Side-chain substitutions in a minibinder against a Dyadobacter heavy-metal resistance protein

The target is a heavy-metal resistance protein from Dyadobacter.

Target sequence: MKKYLFAVLAITFIYGCNSADERKNEHEGHAHHESDGPVSDETKKMLAIHDSIMPHMDKLMDYKKQIRLELEKTDSLIAIKSSEVLRARKEEAEKLHTELDRADKAMMDWMHEFKFDTLKSLDKSETEAYVADQKSKIENVKVLMNKSLLDASQFIGKIKK

Starting binder sequence: SSGELRSELEVERLSETEYLMIFTARMGVHRFRAEYEVRLNDDGTADIERIAAEAFADEPDPDYDHIVELFERYAEFQVYEKVFDILFALAAQ

This is the structural model for those sequences.
């Protein structure tokens, strides 16, 4: 029997929200002194980090599912006969699921909170500072993503038998 | 049942400021489809509205509700990522 769930949910979501000027950045006079396009090298580096995370989202979803299934299995076994090994496995799986959720949320929040109007800022100094800050933030998202995926992979490999 | 996640986002431009985005995904026995209406605003923002969603499984699965929630989260992520790219391209003009 096929099951259909129909839900119409209106989600109004605003990307970018602050008025900002975008200007061509000067960066030590090497890459950006002359106009070489609408996007600075630092902005390109920021976007490259973002794009490097995107292929991992499939794996993140798969690991969240596998760890959720392991939690349910472990809870069933605990209900039959608890042990310190089973309780430790449950605690580890819960921590890993939380780490994966945090990485997921960090990426979504970064994209949601990005202020596109700031890229249009006429004040070069403000634009450069914003891009540097956002690049640092997306670098931290990548660290969270890579760590959560590695830890989950090691746990999943440990429990597979 | 479990399987590799496979997904696709179809993007249809309806006008200079409007898009229809259709997300589909499958994982094992589970299927998901959601439709989003996207409207670009003059101030560099966009309004994103999910206008349809459906999910089903080929066979019963006690994890069905959790898998649908994961699909919904992934769909939102893919749509927001695509809207981010569109808005960035416009801002960089």
């Amino acid at each position: 029997m096929k099951k259909y769930l129909f839900a119409v949910l209106a989600i109004t979501f605003i990307y970018g929200c602050n008025s900002a000027d975008e200007r061509k950045n000067e960066h030590e006079g090497h890459a950006h002194h002359e106009s070489d396009g609408p996007v600075s090298d630092e902005t390109k580096k920021m976007l490259a980090i973002h794009d490097s995370i995107m292929p991992h989202m499939d794996k993140l979803m798969d690991y969240k599912k596998q760890i959720r299934l392991e939690l349910e299995k472990t809870d069933s076994l605990i209900a039959i006969k608890s042990s310190e090994v089973l309780r430790a496995r449950k605690e580890e799986a819960e921590k890993l699921h939380t780490e994966l959720d945090r990485a997921d949320k960090a990426m979504m929040d970064w994209m949601h909170e990005f202020k596109f109007d700031t890229l249009k800022s006429l004040d070069k100094s403000e634009t450069e500072a914003y891009v540097a800050d956002q690049k640092s933030k997306i670098e931290n998202v990548k660290v969270l993503m890579n760590k959560s995926l590695l830890d989950a992979s090691q746990f999943i490999g440990k429990i597979k038998k | 049942s479990s399987g590799e996640l496979r997904s696709e986002l179809e993007v249809e431009r309806l006008s200079e400021t409007e898009y229809l985005m259709i997300f589909t995904a499958r994982m094992g026995v589970h299927r998901f489809r959601a439709e989003y209406e996207v409207r670009l605003n003059d101030d560099g923002t966009a309004d994103i509205e999910r206008i349809a969603a459906e999910a089903f499984a080929d066979e019963p699965d006690p994890d069905y509700d959790h898998i649908v929630e994961l699909f919904e989260r992934y769909a939102e992520f893919q749509v927001y990522e695509k809207v981010f790219d569109i808005l960035f391209a416009l801002a960089a003009q």

Every structure here is a computed model, and every effect on binding comes from a calculated score rather than a measurement.

1. The double substitution F84W/L87N is predicted to improve binding. Both positions lie on the binder's helix. W84 occupies the same largely hydrophobic site as the phenylalanine, among target L47, H50, W110, M111, F114 and F116, while N87 keeps the leucine's contact with target F116. The larger indole may fill the site more fully, but the binder also docks differently, and neither substitution is tested alone. This candidate becomes the parent, the design on which further changes are made.

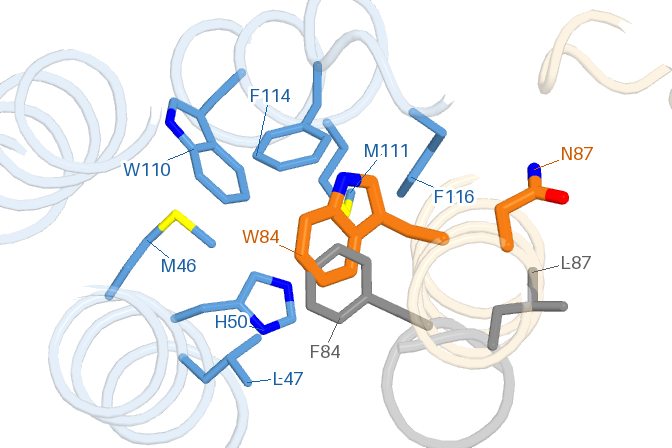
F84W/L87N beside target L47, H50, W110, M111 and F116, with old side chains gray, new ones orange and target residues blue. Here and below, any dashes link polar atoms that lie close in one sampled model; a bond that most other predictions lack is treated as absent in the text.

2. E10F/Y19F leaves predicted binding about the same. Neither of these binder strand positions has a consistent contact with the target before or after, so the new phenyl rings apparently have little to contribute. The parent is retained.

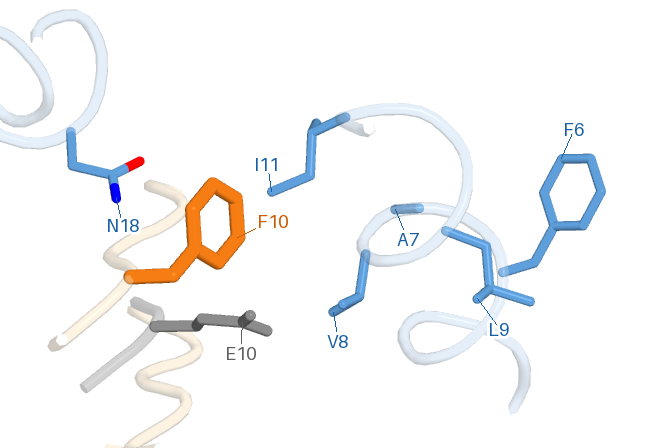
Binder substitution E10F, with target F6, L9, I11 and N18 among the residues drawn.

3. F77W/W84F scores about level with the parent and is not carried forward. On the binder's helix, F77 lies against target M54, M57, M107, M108 and M111. W77 instead touches target M57, M61 and M108 and forms a hydrogen bond with D104. The restored F84 has the same neighbors as W84. The two substitutions may offset each other, or each may matter little.

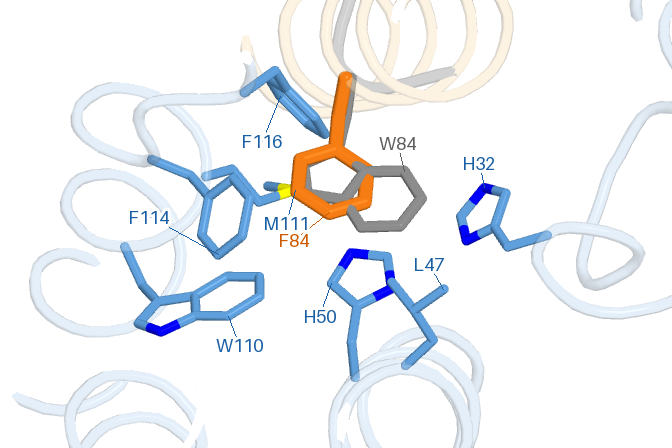
W84F among target L47, H50, W110, M111 and F116, with the old binder superimposed on the new pose.

4. The calculation disfavors Y19F/A91K, and the parent stands. Strand residue F19 picks up a contact with target A20. Near the end of the binder's helix, K91 keeps the alanine's contacts with target F116 and K120 and reaches N18, but it brings a positive charge close to that of target K120. Repulsion is a plausible cause, although the lysine is not tested alone.

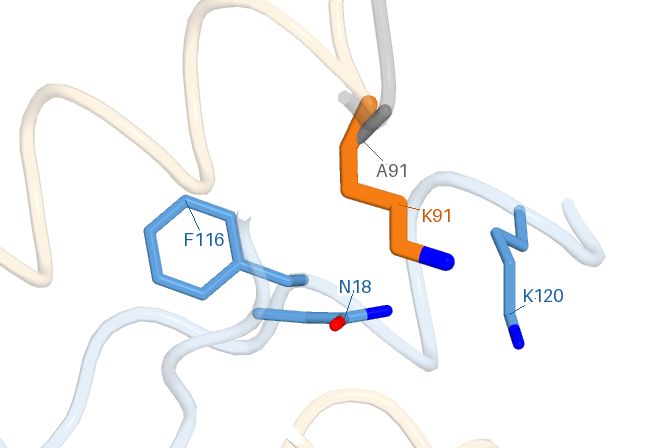
A91K near target N18, F116 and K120, with the old binder superimposed on the new pose.

5. E76I is predicted to impair binding severely and is dropped. Glutamate and isoleucine at this helix position both touch target M108, so the local contacts do not explain the result. The binder shifts, however, and its Y74 loses a hydrogen bond to target D58, which may account for part of the cost.

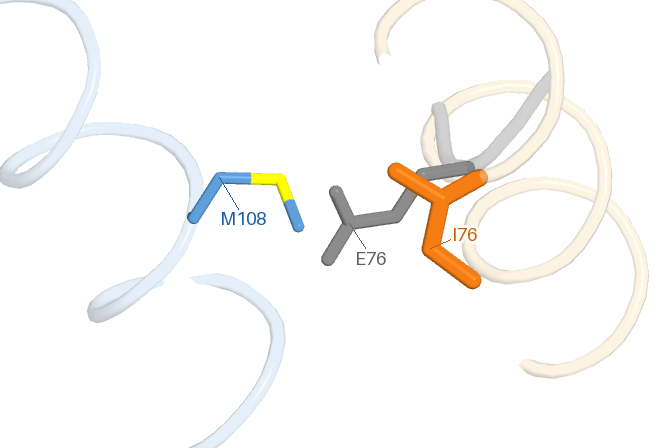
E76I beside target M108, with the old binder overlaid on the new pose.

6. E10Y/Y80L is predicted to be harmless but no improvement, so the parent stays. Binder position 10 still has no lasting partner. On the helix, L80 preserves the tyrosine's contacts with target M108 and H112 and adds M111. Elsewhere, binder D43 gains a backbone hydrogen bond with target D117, while some packing is lost. A medium-sized aliphatic side chain appears able to stand in for the ring at position 80.

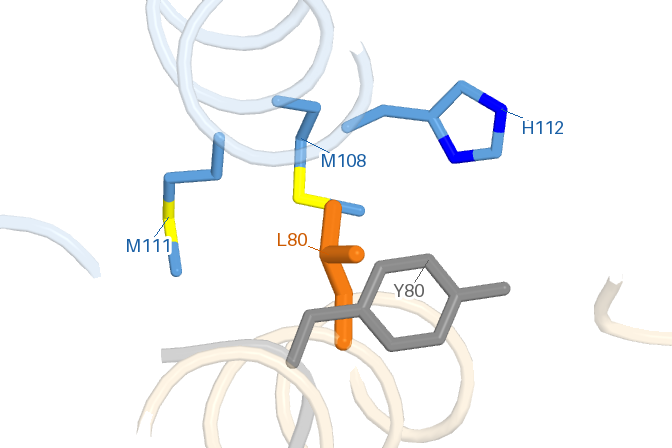
Y80L with target M108, M111 and H112.

7. H66V/F77N is far superior by the score and becomes the parent. On the binder's helix, H66 hydrogen-bonds to target R68, whereas V66 rests against R68, L69 and E72. N77 gives up most of the phenylalanine's methionine contacts, keeps target M108 and forms a hydrogen bond with target D104. As the binder shifts, its loop residue D43 pairs backbone to backbone with target F116 and D117, and its T45 meets target K115. The gain could come from the valine's packing, the asparagine's polar bond or the backbone pairing, and cannot be assigned to one substitution.

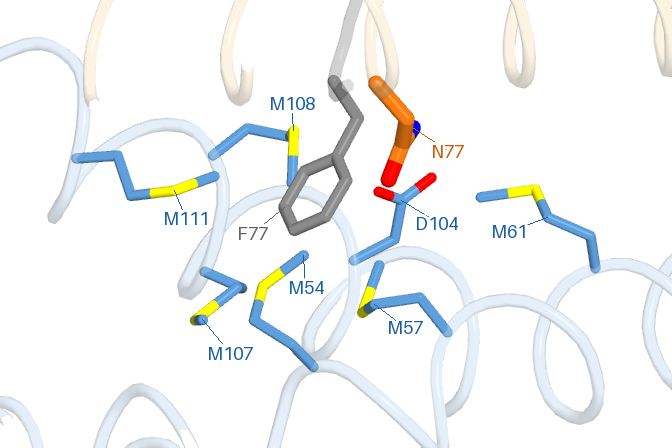
F77N amid target M54, M57, M61, D104, M107, M108 and M111.

8. R73M/W84E is predicted to be very harmful and is discarded. The calculation cannot place this candidate reliably, so only the parent's contacts offer a guide. There, binder R73 forms a salt bridge with target D104, and binder W84 sits among target L47, H50, W110, M111 and F116. Methionine cannot make that bridge, and a carboxylate is costly to bury among nonpolar groups. Either change, or both, could be responsible.

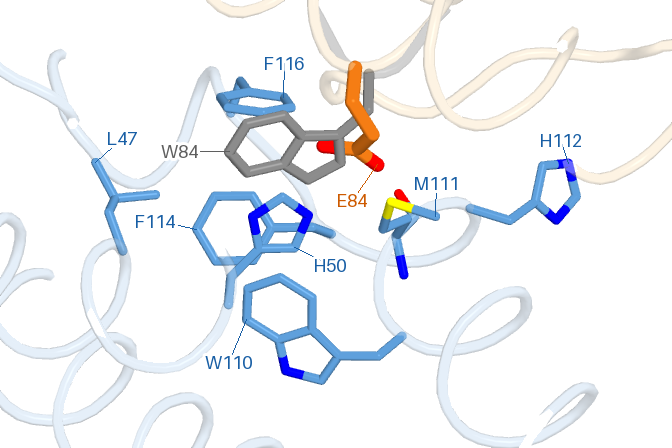
W84E among target L47, H50, W110, M111 and F116, with the candidate overlaid on the parent's pose.

9. Y74K is predicted to be helpful and is carried forward. The tyrosine's hydrogen bond to target D58 becomes a salt bridge, and the lysine also lies against target M61. Further along the helix, binder V66 gains a contact with target K65. Lysine probably suits this spot because it offers a charged tip to the aspartate and a hydrocarbon stem to the methionine.

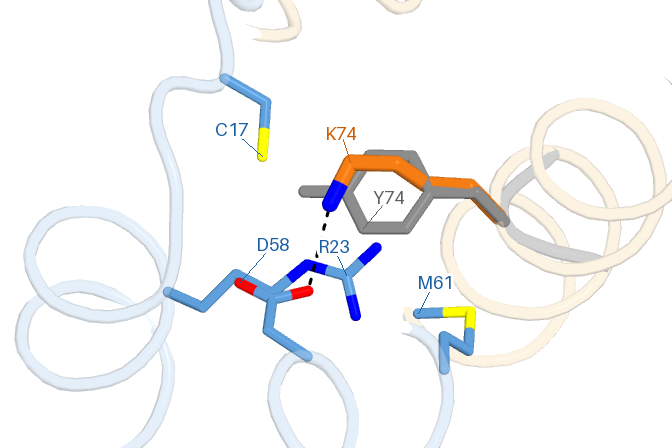
Y74K with target D58 and M61, the old binder being superimposed on the new pose.

10. Y80W is strongly disfavored by the calculation, so the tyrosine stays. Both rings touch target M108 and H112, but the binder moves. Its D43 loses the backbone hydrogen bond to target F116, its A46 the bond to target H112, and its N77 the bond to target D104. A new salt bridge from binder D43 to target K115 does not compensate. Since leucine is tolerated here in an earlier parent, the indole may simply be too bulky.

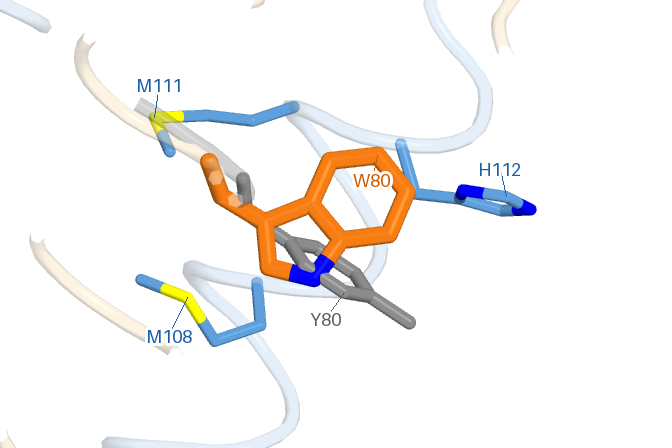
Y80W beside target M108, M111 and H112.

11. With D63V/V66Y, predicted binding is greatly impaired, and the parent is kept. On the binder's helix, V63 removes a negative charge close to target E72 and touches both L69 and E72. Y66 hydrogen-bonds to the backbone of target K64 and retains K65 and R68, but no longer reaches L69 or E72. Binder K74 and N77 both lose contact with target M61. The large ring may unseat the helix, though a cost from V63 cannot be excluded.

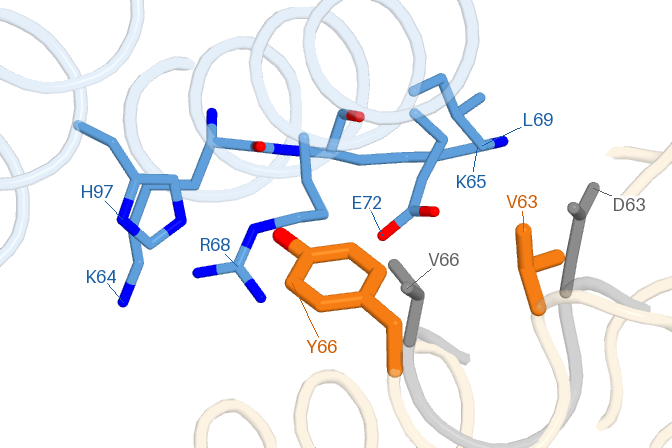
D63V/V66Y near target K64, K65, R68, L69 and E72, with the old binder overlaid on the new pose.

12. F88E is far inferior by the score and is not adopted. In the parent, this helix phenylalanine nestles against target L47 and F116, while the candidate yields no trustworthy docking arrangement. Exchanging a nonpolar ring for a charge probably spoils the fit to the hydrophobic patch that binder W84 also uses.

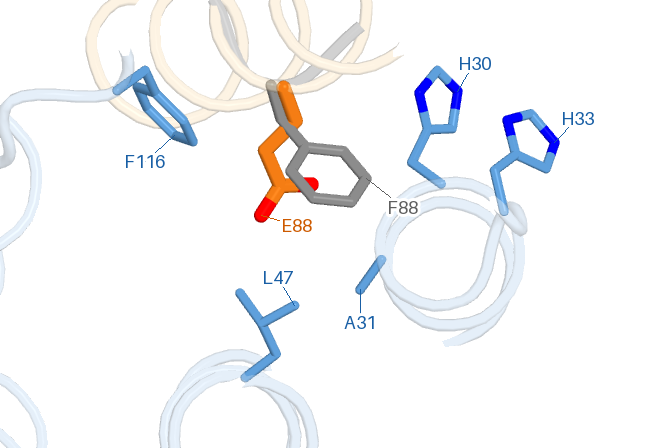
F88E by target L47 and F116, with the candidate superimposed on the parent's pose.

13. V66E is predicted to impair binding, so the valine remains. The glutamate still touches target R68 and E72 but loses K65 and L69. Although basic target residues are nearby, it forms no salt bridge and instead sits close to the negative charge of target E72. Lost nonpolar packing and repulsion are both likely contributors.

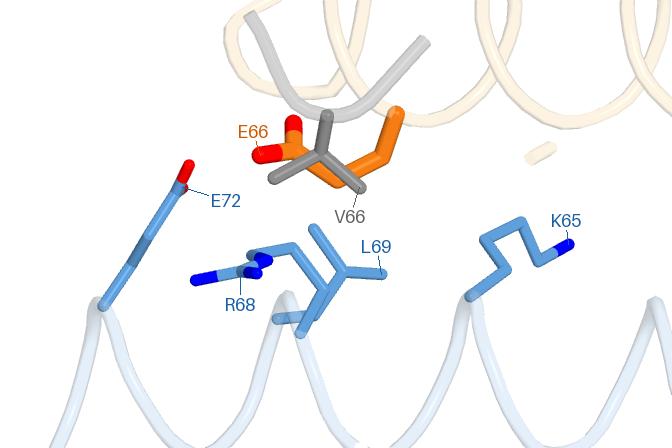
V66E with target K65, R68, L69 and E72.

14. The calculation heavily disfavors W84V/A91W, leaving the parent in place. Of the target residues around binder W84, the valine reaches only M111. W91 extends the alanine's contact with target F116 to V39, T43, L119 and K120, while binder D43 loses its backbone pairing with target F116 and D117. Added bulk at the helix end apparently cannot replace a filled site at position 84, and may itself help displace the binder.

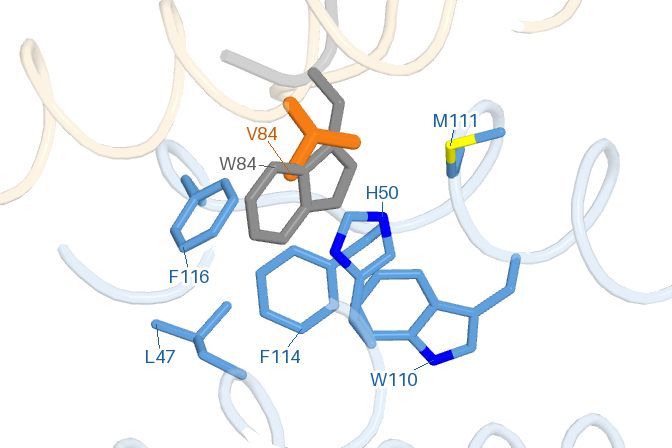
W84V among target L47, H50, W110, M111, F114 and F116.

15. S7L is essentially neutral by the score and is not kept. Neither serine nor leucine at this binder strand position engages the target consistently, which fits the lack of an effect.

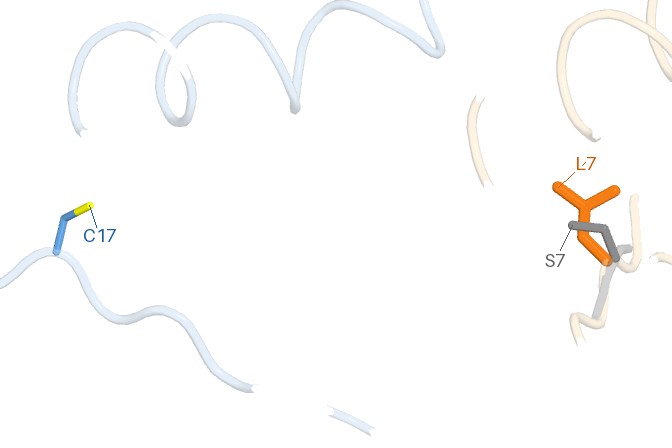
Binder substitution S7L, shown with target C17.

16. E8D/E81D is predicted to be harmful and is set aside. Binder strand position 8 has no regular target partner in either form. On the helix, D81 keeps the glutamate's contact with target M54 and adds a hydrogen bond to H50, and binder F88 gains target T43 and L119. However, binder D43 loses its backbone bonds to target F116 and D117. The shorter side chain may draw the binder into a position that costs more than it gains.

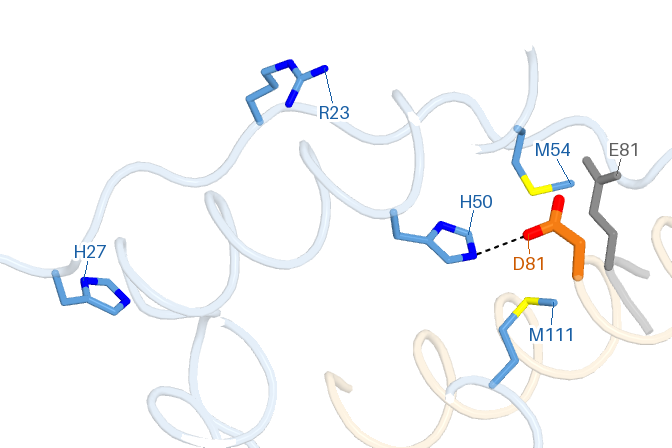
E81D near target H50, M54 and M111.

The best design overall is candidate 9, which carries H66V/Y74K/F77N/F84W/L87N. Its interface is modelled with confidence, and it is predicted to bind far better than the starting binder.

Final binder sequence: SSGELRSELEVERLSETEYLMIFTARMGVHRFRAEYEVRLNDDGTADIERIAAEAFADEPDPDYDVIVELFERKAENQVYEKVWDINFALAAQ

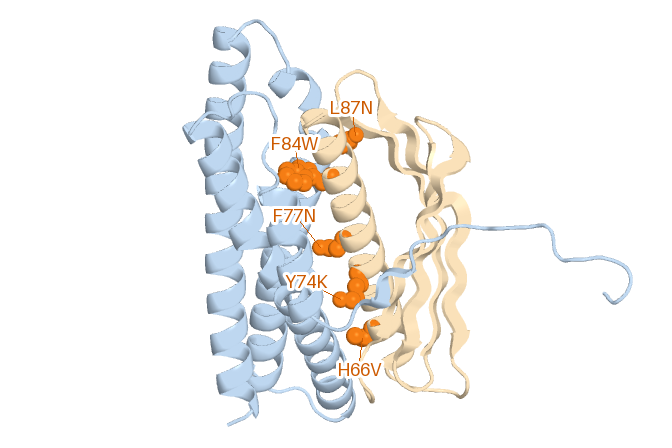
The whole final complex, with the target pale blue, the binder pale orange and side chains that differ from the start shown as orange spheres.

For this target, the predictions favor a binder helix that is nonpolar at key positions toward either end and polar between them. At one end, they favor aromatic side chains at binder positions 84 and 88, against the patch around target L47 and F116. At the other, they favor a compact nonpolar residue such as valine at position 66, against target L69 and its charged neighbors. In the middle, binder K74 pairs with target D58, binder R73 and N77 engage target D104, and all three rest on target M61. Binder position 80 accepts tyrosine or, apparently, leucine. Outside the helix, the favored arrangement pairs the backbone of binder D43 with target F116 and D117, whereas the changes tried at strand positions 7 and 10 offer nothing.

The predictions argue against glutamate at binder positions 66 and 88, tryptophan at 80 and isoleucine in place of E76. Less certainly, because the evidence comes from paired substitutions, they also warn against a small or acidic residue at 84, tyrosine at 66, aspartate at 81 and a positive charge at 91. A new local contact is expected to be worth little if it comes at the expense of the backbone pairing or the polar bonds in the middle of the helix.